Scientist: The surface this antibody Fv covers is a patch of helices and adjoining loops on UPF0297 protein AN477_23500 from Alicyclobacillus.

The target is: MVNFDHTMRYEAKSENEAAKKAFQLAYRALSEKGYNPVYQIAGYLISGDPAYITNHLDARNTIRRIERDELIEELVRAYAEQHGQNSRG

The starting design is: VH: QVQLQQSGPRLVRPSQTLSLTCAISGDSITSSGIHWSWIRQSPSRGLEWLGRTIYASRWGNYYAVSVKSRITVNPDTSRNQFTLQLNSVTPEDTALYYCARLDLIDKGAEAFDYWGQGTLVTVSS VL: QSALTQPASVSGSPGQSITISCTGTSSDVRYFDAVSWYQQHPDKAPKVLLYDVSKRPSGVSSRFSGSKSGNTASLTISGLQAEDQADYHCSSPAGPLVNVFGGGTKLTVL

This is the structural model for those sequences.
């Protein structure tokens, strides 16, 4: 009972595909413009200022359509799935 | 035309609070992509960024680690100005203090494109 | 100590070119390609010369140019003039929402 987590669970929601695509686009657009994408995206998530994300490839508008809490939730979900689950069993 | 005008006392006693004001004309303190900063300059440390205040849906403040425990930057939207408060000053805080506009134009490029005139603050008994 | 290293002084004669370096003591400059340069005459506030490594704001002479290689950024002043005698500072982001400056370089025009 207490060990349910693996049981299945609550994978009820699929990954947030819009957030995933927005991150991928922002990373690519910032890289193509010669910026450090990790620092620029972190700046946006911390401050809420979309000026951290380039207009190149329409990346700024694309990421702005998604609430920052949704973006952050997807990062936590993706990181935990990749790294937390990699050490199972 | 953007102009930053500084004001505040030039002599502060040790252990007191240094307080400076930066009044903005020709721009709004809530302008998108604009961060409002304090920077100081001394012979021993050169230019030193102290902190910034940002409006993006709400106000946020971000400070240099070296002063984080003693600094507060306060925006005042109604007067279109922002203040620096540095608590518990020592003679090592003697410096020429500047306010500056940090512009994050369109691609995340950062430039301090407008500076106040500077205020030399001496910390001495 | 500053996170960005600049030579304390450089000198040149009128008409010559000189270069001022700005080197990150970590990978911060390499990760943040947003190095900016400032000119400061005595008793005056700094004035932005370059941003984003090599871009000039309107009104800045094309004699000022910038480049970056690895963790070192460079400001080059060509056709050196007496009015170029000033202090020069580099700046870079050092992490999200954090900025650092170099120690500054005094340029003397001989």
């Amino acid at each position: 009972m207490v060990n349910f987590d693996h049981t299945m669970r609550y994978e009820a929601k699929s990954e947030n595909e819009a957030a995933k695509k927005a991150f991928q686009l922002a990373y690519r657009a910032l890289s193509e413009k010669g910026y450090n994408p990790v620092y620029q995206i972190a700046g946006y998530l911390i401050s809420g200022d979309p000026a951290y994300i380039t207009n190149h490839l329409d990346a700024r508008n694309t990421i702005r359509r998604i609430e920052r809490d949704e973006l952050i939730e997807e990062l936590v979900r993706a990181y935990a799935e990749q790294h937390g689950q990699n050490s199972r069993g | 035309q953007v102009q930053l005008q500084q004001s505040g006392p030039r002599l502060v006693r040790p252990s007191q609070t240094l307080s400076l004001t930066c009044a903005i004309s020709g721009d709004s303190i809530t302008s998108s992509g604009i961060h409002w900063s304090w920077i100081r300059q001394s012979p021993s440390r050169g230019l030193e960024w102290l902190g910034r205040t940002i409006y993006a849906s709400r106000w946020g403040n971000y400070y240099a680690v070296s002063v984080k425990s003693r600094i507060t930057v306060n925006p005042d939207t109604s007067r279109n100005q922002f203040t620096l408060q540095l608590n518990s000053v020592t003679p090592e805080d003697t410096a020429l203090y500047y306010c500056a506009r940090l512009d994050l134009i369109d691609k995340g490029a950062e430039a301090f494109d407008y500076w106040g005139q500077g205020t030399l603050v001496t910390v001495s008994s | 100590q500053s996170a960005l290293t600049q030579p304390a002084s450089v000198s040149g004669s009128p008409g010559q070119s000189i270069t001022i370096s700005c080197t990150g003591t970590s990978s911060d400059v390499r990760y943040f390609d947003a190095v900016s340069w400032y000119q400061q005459h005595p008793d005056k506030a700094p004035k932005v010369l370059l941003y984003d490594v090599s871009k000039r704001p309107s009104g800045v002479s094309s004699r000022f140019s910038g480049s970056k290689s690895g963790n070192t950024a460079s400001l080059t002043i060509s056709g050196l003039q007496a009015e170029d005698q000033a202090d020069y500072h580099c700046s870079s982001p050092a992490g999200p929402l954090v900025n650092v400056f170099g120690g500054g370089t005094k340029l003397t025009v001989l």

How should I read the comparisons?

Colleague: Every structure and binding effect here is a model's prediction, so none should be taken as an experimental result. HC and LC mark the binder's heavy and light chains, each numbered sequentially. Each step mutates the baseline, the best design so far.

Scientist: What happens with HC R52Y and LC D33W?

Colleague: HC R52 in CDR-H2 hydrogen-bonds to target Y52, and LC D33 in CDR-L1 rests against target G34. The pair scores far below the baseline. No reliable binding pose emerges, so crowding by either new ring is only a guess.

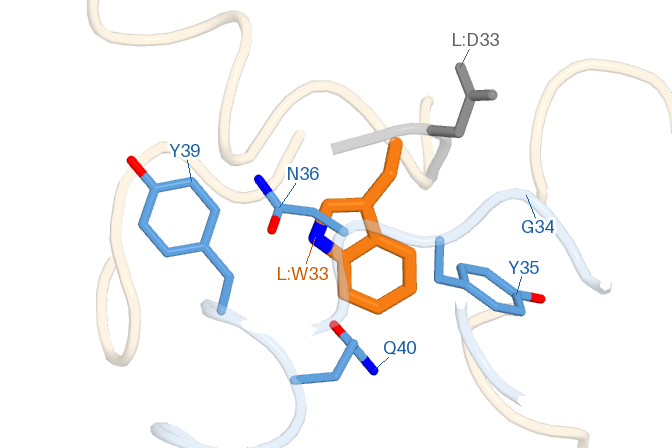
LC D33W is overlaid on the baseline pose, with the old side chain gray, the new one orange, and target G34, N36 and Y39 blue. In every panel, a dashed line is a polar contact in that particular model; some don't hold up in repeat predictions, and the text doesn't count them.

Scientist: And HC G33R with LC P96Q?

Colleague: HC G33 in CDR-H1 grazes target D49 and A51, while LC P96 in CDR-L3 sits against target Y39, A42 and I46. This also scores far below the baseline, with no dependable pose. Glutamine may suit that largely nonpolar patch poorly, but the arginine could equally be responsible.

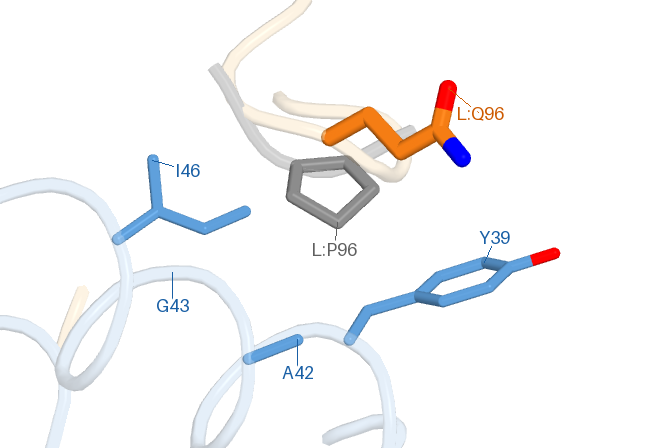
LC P96Q is shown with target Y39, A42, G43 and I46.

Scientist: What about HC A109S?

Colleague: This CDR-H3 alanine only brushes target Y35. The variant scores level with the baseline and is set aside. Serine is just as peripheral. HC K107 gains contact with target A51 but loses its backbone hydrogen bond to target Y35, and HC D106 loses its salt bridge to target R60, suggesting neither link is essential.

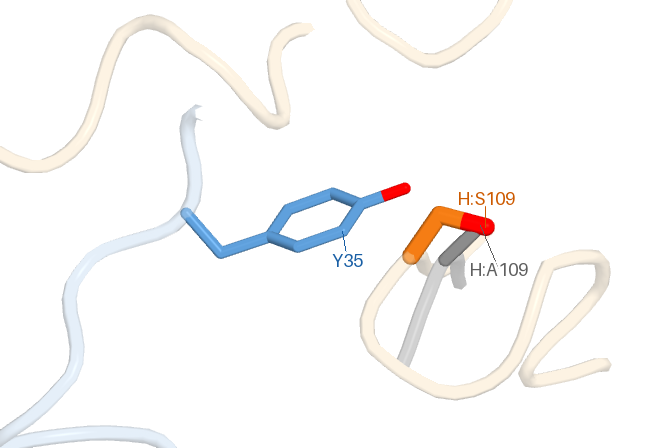
HC A109S appears beside target Y35.

Scientist: How does LC L97Y fare?

Colleague: The CDR-L3 leucine nestles among target I46, S47 and Y52. Tyrosine scores far below it, and the complex cannot be placed reliably. The site probably lacks room for a long, rigid ring with a polar tip.

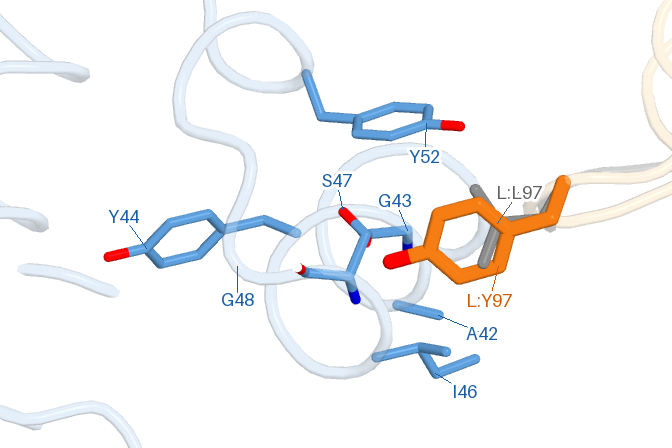
LC L97Y is overlaid on the baseline pose near target I46, S47 and Y52.

Scientist: What does LC A34Y do?

Colleague: The alanine, in CDR-L1, has no consistent target contact. This step scores above the baseline and is carried forward. Tyrosine lies against target N36, Y39 and Q40, hydrogen-bonding to the N36 backbone and to Q40. Filling unused space apparently outweighs the contact LC P96 loses with target Y39.

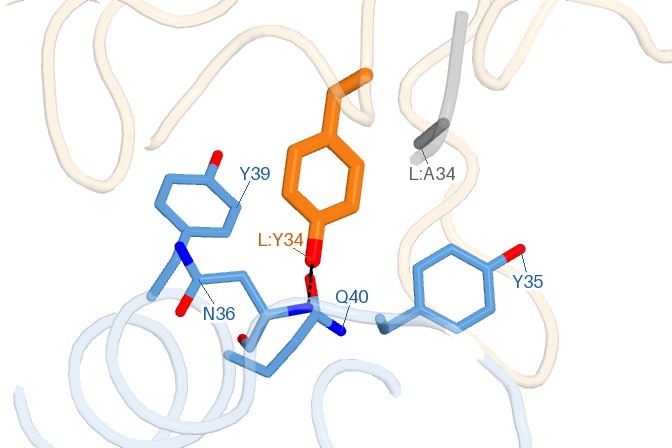
LC A34Y is drawn with target Y35, N36, Y39 and Q40.

Scientist: And HC K107A with LC V98S?

Colleague: HC K107 in CDR-H3 leans on target Y35, while LC V98 in CDR-L3 makes no lasting contact. Together they score about even with the baseline, which stays. Alanine meets target I53 and T54 and forms a backbone-to-backbone hydrogen bond with target A51, perhaps replacing what lysine offers. The serine remains unengaged.

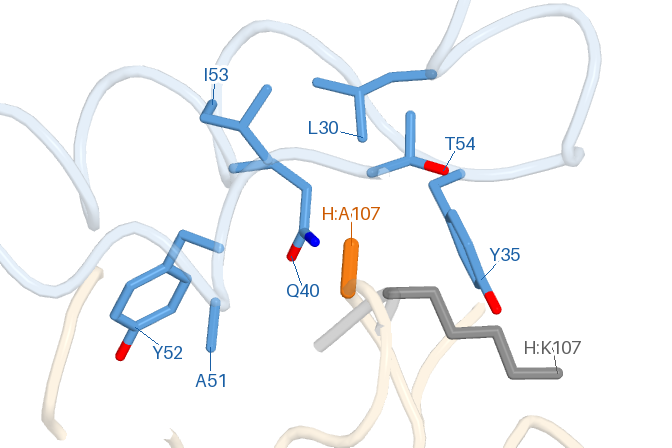
HC K107A is shown among target Y35, A51, I53 and T54.

Scientist: What comes of HC H35R with LC G95V?

Colleague: HC H35 in CDR-H1 hydrogen-bonds to target D49 and presses against target Y52. LC G95 in CDR-L3 skims target Y39. The result scores far below the baseline. Arginine makes a salt bridge to target D49 and a hydrogen bond to target Y52, valine adds little, and framework residue HC Y62 loses its hydrogen bond to the target I46 backbone. Either larger residue might disturb the fit despite the attractive new bonds.

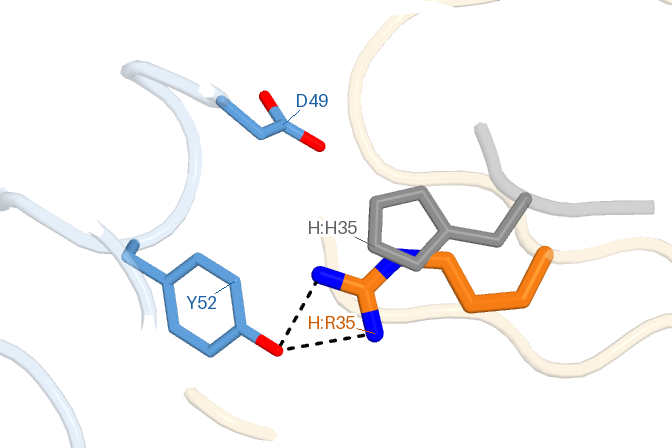
HC H35R appears with target D49 and Y52.

Scientist: How about HC A56N and LC R30Q?

Colleague: HC A56 in CDR-H2 touches target D49, and the backbone of LC R30 in CDR-L1 hydrogen-bonds to target N36. This combination scores below the baseline. Glutamine keeps that bond, while asparagine contacts target G48 and D49 and bonds to the G48 backbone. These contacts don't explain the drop.

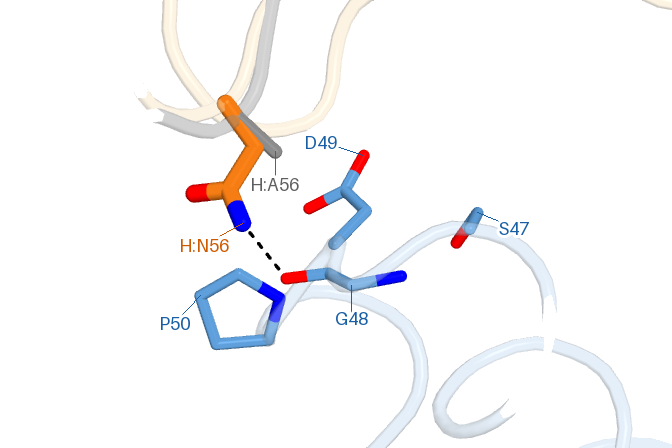
HC A56N is drawn beside target S47, G48, D49 and P50.

Scientist: And HC G33H with HC I54V?

Colleague: HC G33 lightly touches target D49 and A51, as HC I54 in CDR-H2 does target S47 and D49. The variant scores on a par with the baseline and is not kept. Both replacements remain marginal contacts, which probably explains the tolerance.

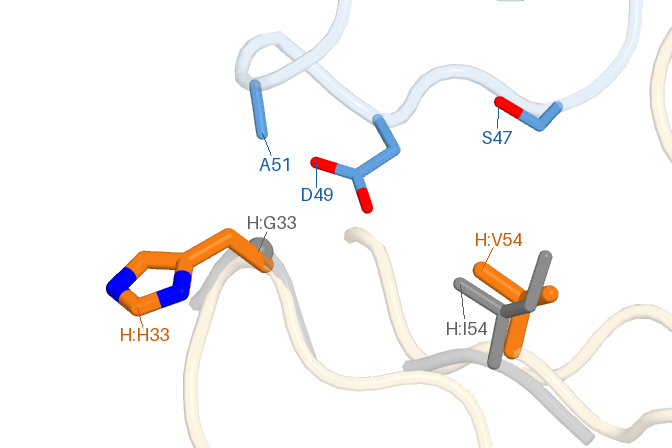
HC G33H and HC I54V are shown near target S47, D49 and A51.

Scientist: What if HC S57D accompanies HC K107A?

Colleague: HC S57 in CDR-H2 has no stable target partner, and HC K107 rests on target Y35. The pair scores above the baseline, so both are kept. Alanine touches target T54 and hydrogen-bonds through its backbone to target Y35, while aspartate finds no steady contact. Since HC K107A brings no gain in its other pairing, the added negative charge may matter, but neither mutation is tested alone.

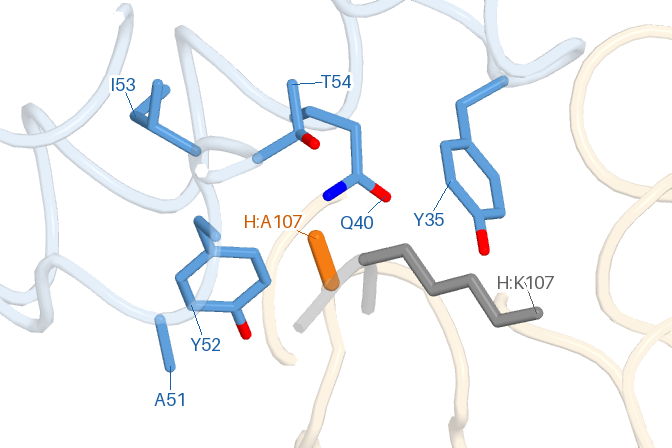
HC K107A appears with target Y35, Q40, A51 and T54.

Scientist: What follows from HC H35M and LC P93L?

Colleague: HC H35 engages target D49 and Y52, and LC P93 in CDR-L3 lies against target Y39. This step scores far below the baseline. Both replacements keep their tyrosine contacts, but methionine loses the hydrogen bond to target D49. That loss, or losing proline's rigidity, may outweigh the hydrogen bonds gained elsewhere.

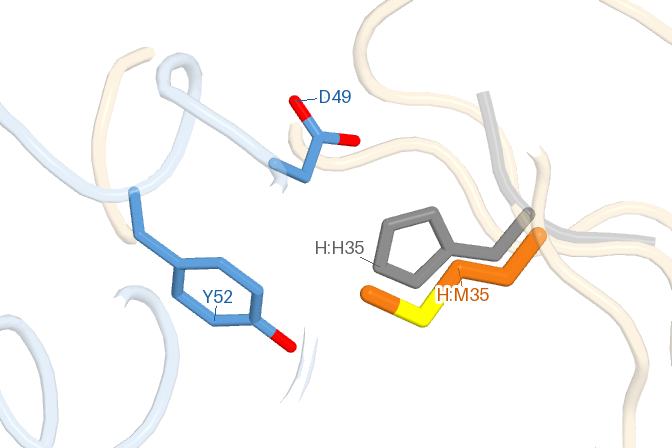
HC H35M is drawn with target D49 and Y52.

Scientist: And HC I54H with LC G95L?

Colleague: HC I54 just reaches target S47 and D49, and LC G95 just reaches target Y39. The mutant scores far below the baseline. Histidine bonds to the target S47 backbone and leucine meets target Y39, but LC Y34 loses packing against target Y35 and Q40. Both variants replacing this glycine fare badly, hinting that the loop needs it, though each carries another mutation.

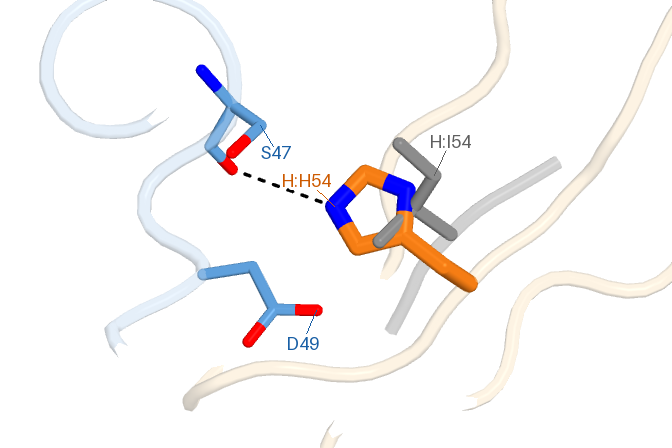
HC I54H is shown beside target S47 and D49.

Scientist: What does LC Y34M change?

Colleague: The tyrosine contacts target Y35, N36, Y39 and Q40, with hydrogen bonds to N36 and Q40. Methionine scores roughly level with it, so tyrosine stays. Only the packing against target Y39 remains, and a like-charge encounter between HC R58 and target R68 disappears. Filling the space may count for more than the hydrogen bonds, or reduced repulsion may compensate.

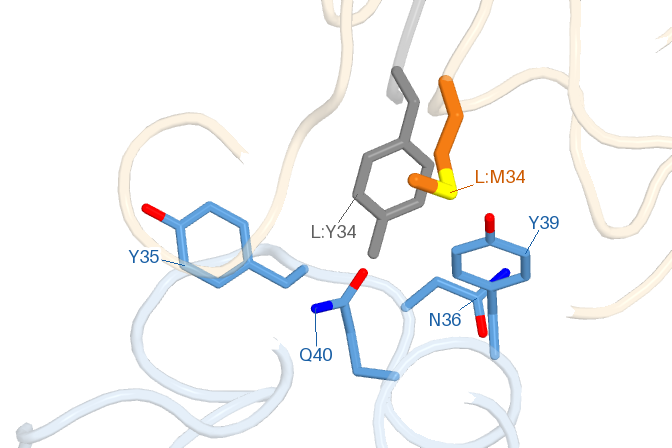
LC Y34M appears among target Y35, N36, Y39 and Q40.

Scientist: How does HC E110L compare?

Colleague: This CDR-H3 glutamate touches and hydrogen-bonds to target Y39. Leucine scores much like the baseline and is not adopted. It makes no steady contact, but the LC P96 backbone gains hydrogen bonds to target Y39 and Y52, possibly offsetting the loss.

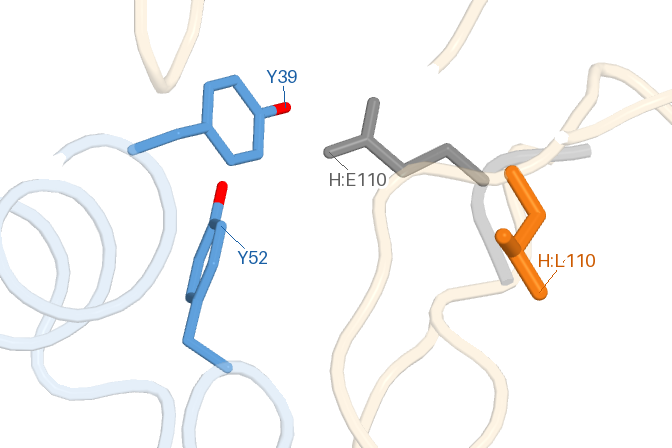
HC E110L is drawn with target Y39 and Y52.

Scientist: And HC I54L with LC V98S?

Colleague: HC I54 grazes target S47 and D49, while LC V98 has no regular partner. This pair scores above the baseline, and both are retained. Leucine settles against target S47, and serine still makes no steady contact. Leucine's different branching may improve the fit, although an indirect effect of serine cannot be excluded.

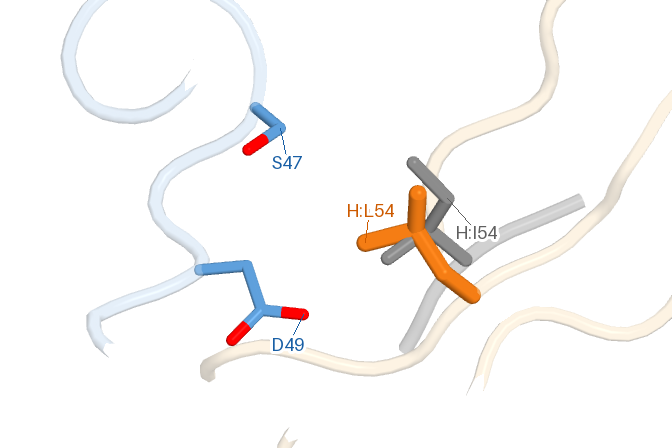
HC I54L is shown near target S47 and D49.

Scientist: Which design is best overall?

Colleague: The one combining HC I54L, S57D and K107A with LC A34Y and V98S. It scores far above the start, with a confidently predicted interface.

Its sequence is: VH: QVQLQQSGPRLVRPSQTLSLTCAISGDSITSSGIHWSWIRQSPSRGLEWLGRTLYADRWGNYYAVSVKSRITVNPDTSRNQFTLQLNSVTPEDTALYYCARLDLIDAGAEAFDYWGQGTLVTVSS VL: QSALTQPASVSGSPGQSITISCTGTSSDVRYFDYVSWYQQHPDKAPKVLLYDVSKRPSGVSSRFSGSKSGNTASLTISGLQAEDQADYHCSSPAGPLSNVFGGGTKLTVL

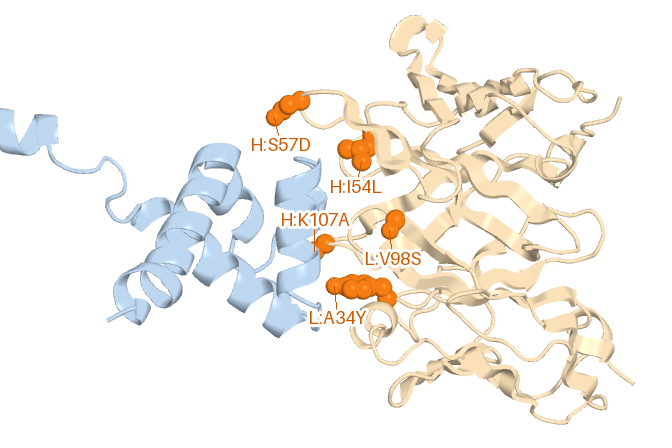
The whole complex shows the target in pale blue and the binder in pale orange, with side chains that differ from the start as orange spheres.

Scientist: So what does this target want from a binder?

Colleague: The predictions favor compact nonpolar side chains at LC P96 and L97 around target I46, alongside HC Y62, and histidine at HC 35 to engage target D49 and Y52. At LC 34 they favor a residue large enough to reach target Y39, either tyrosine or methionine. Leucine at HC 54 against target S47 and alanine at HC 107 near target Y35 and T54 are favored together with their partners, LC S98 and HC D57 respectively.

They argue against tyrosine at LC 97. On evidence from paired mutations only, they also discourage replacing HC H35, LC P93 or LC P96, enlarging LC G95, and putting aromatic rings at both HC 52 and LC 33. Extra contacts alone do not ensure stronger predicted binding, and seem most useful where there is room for them.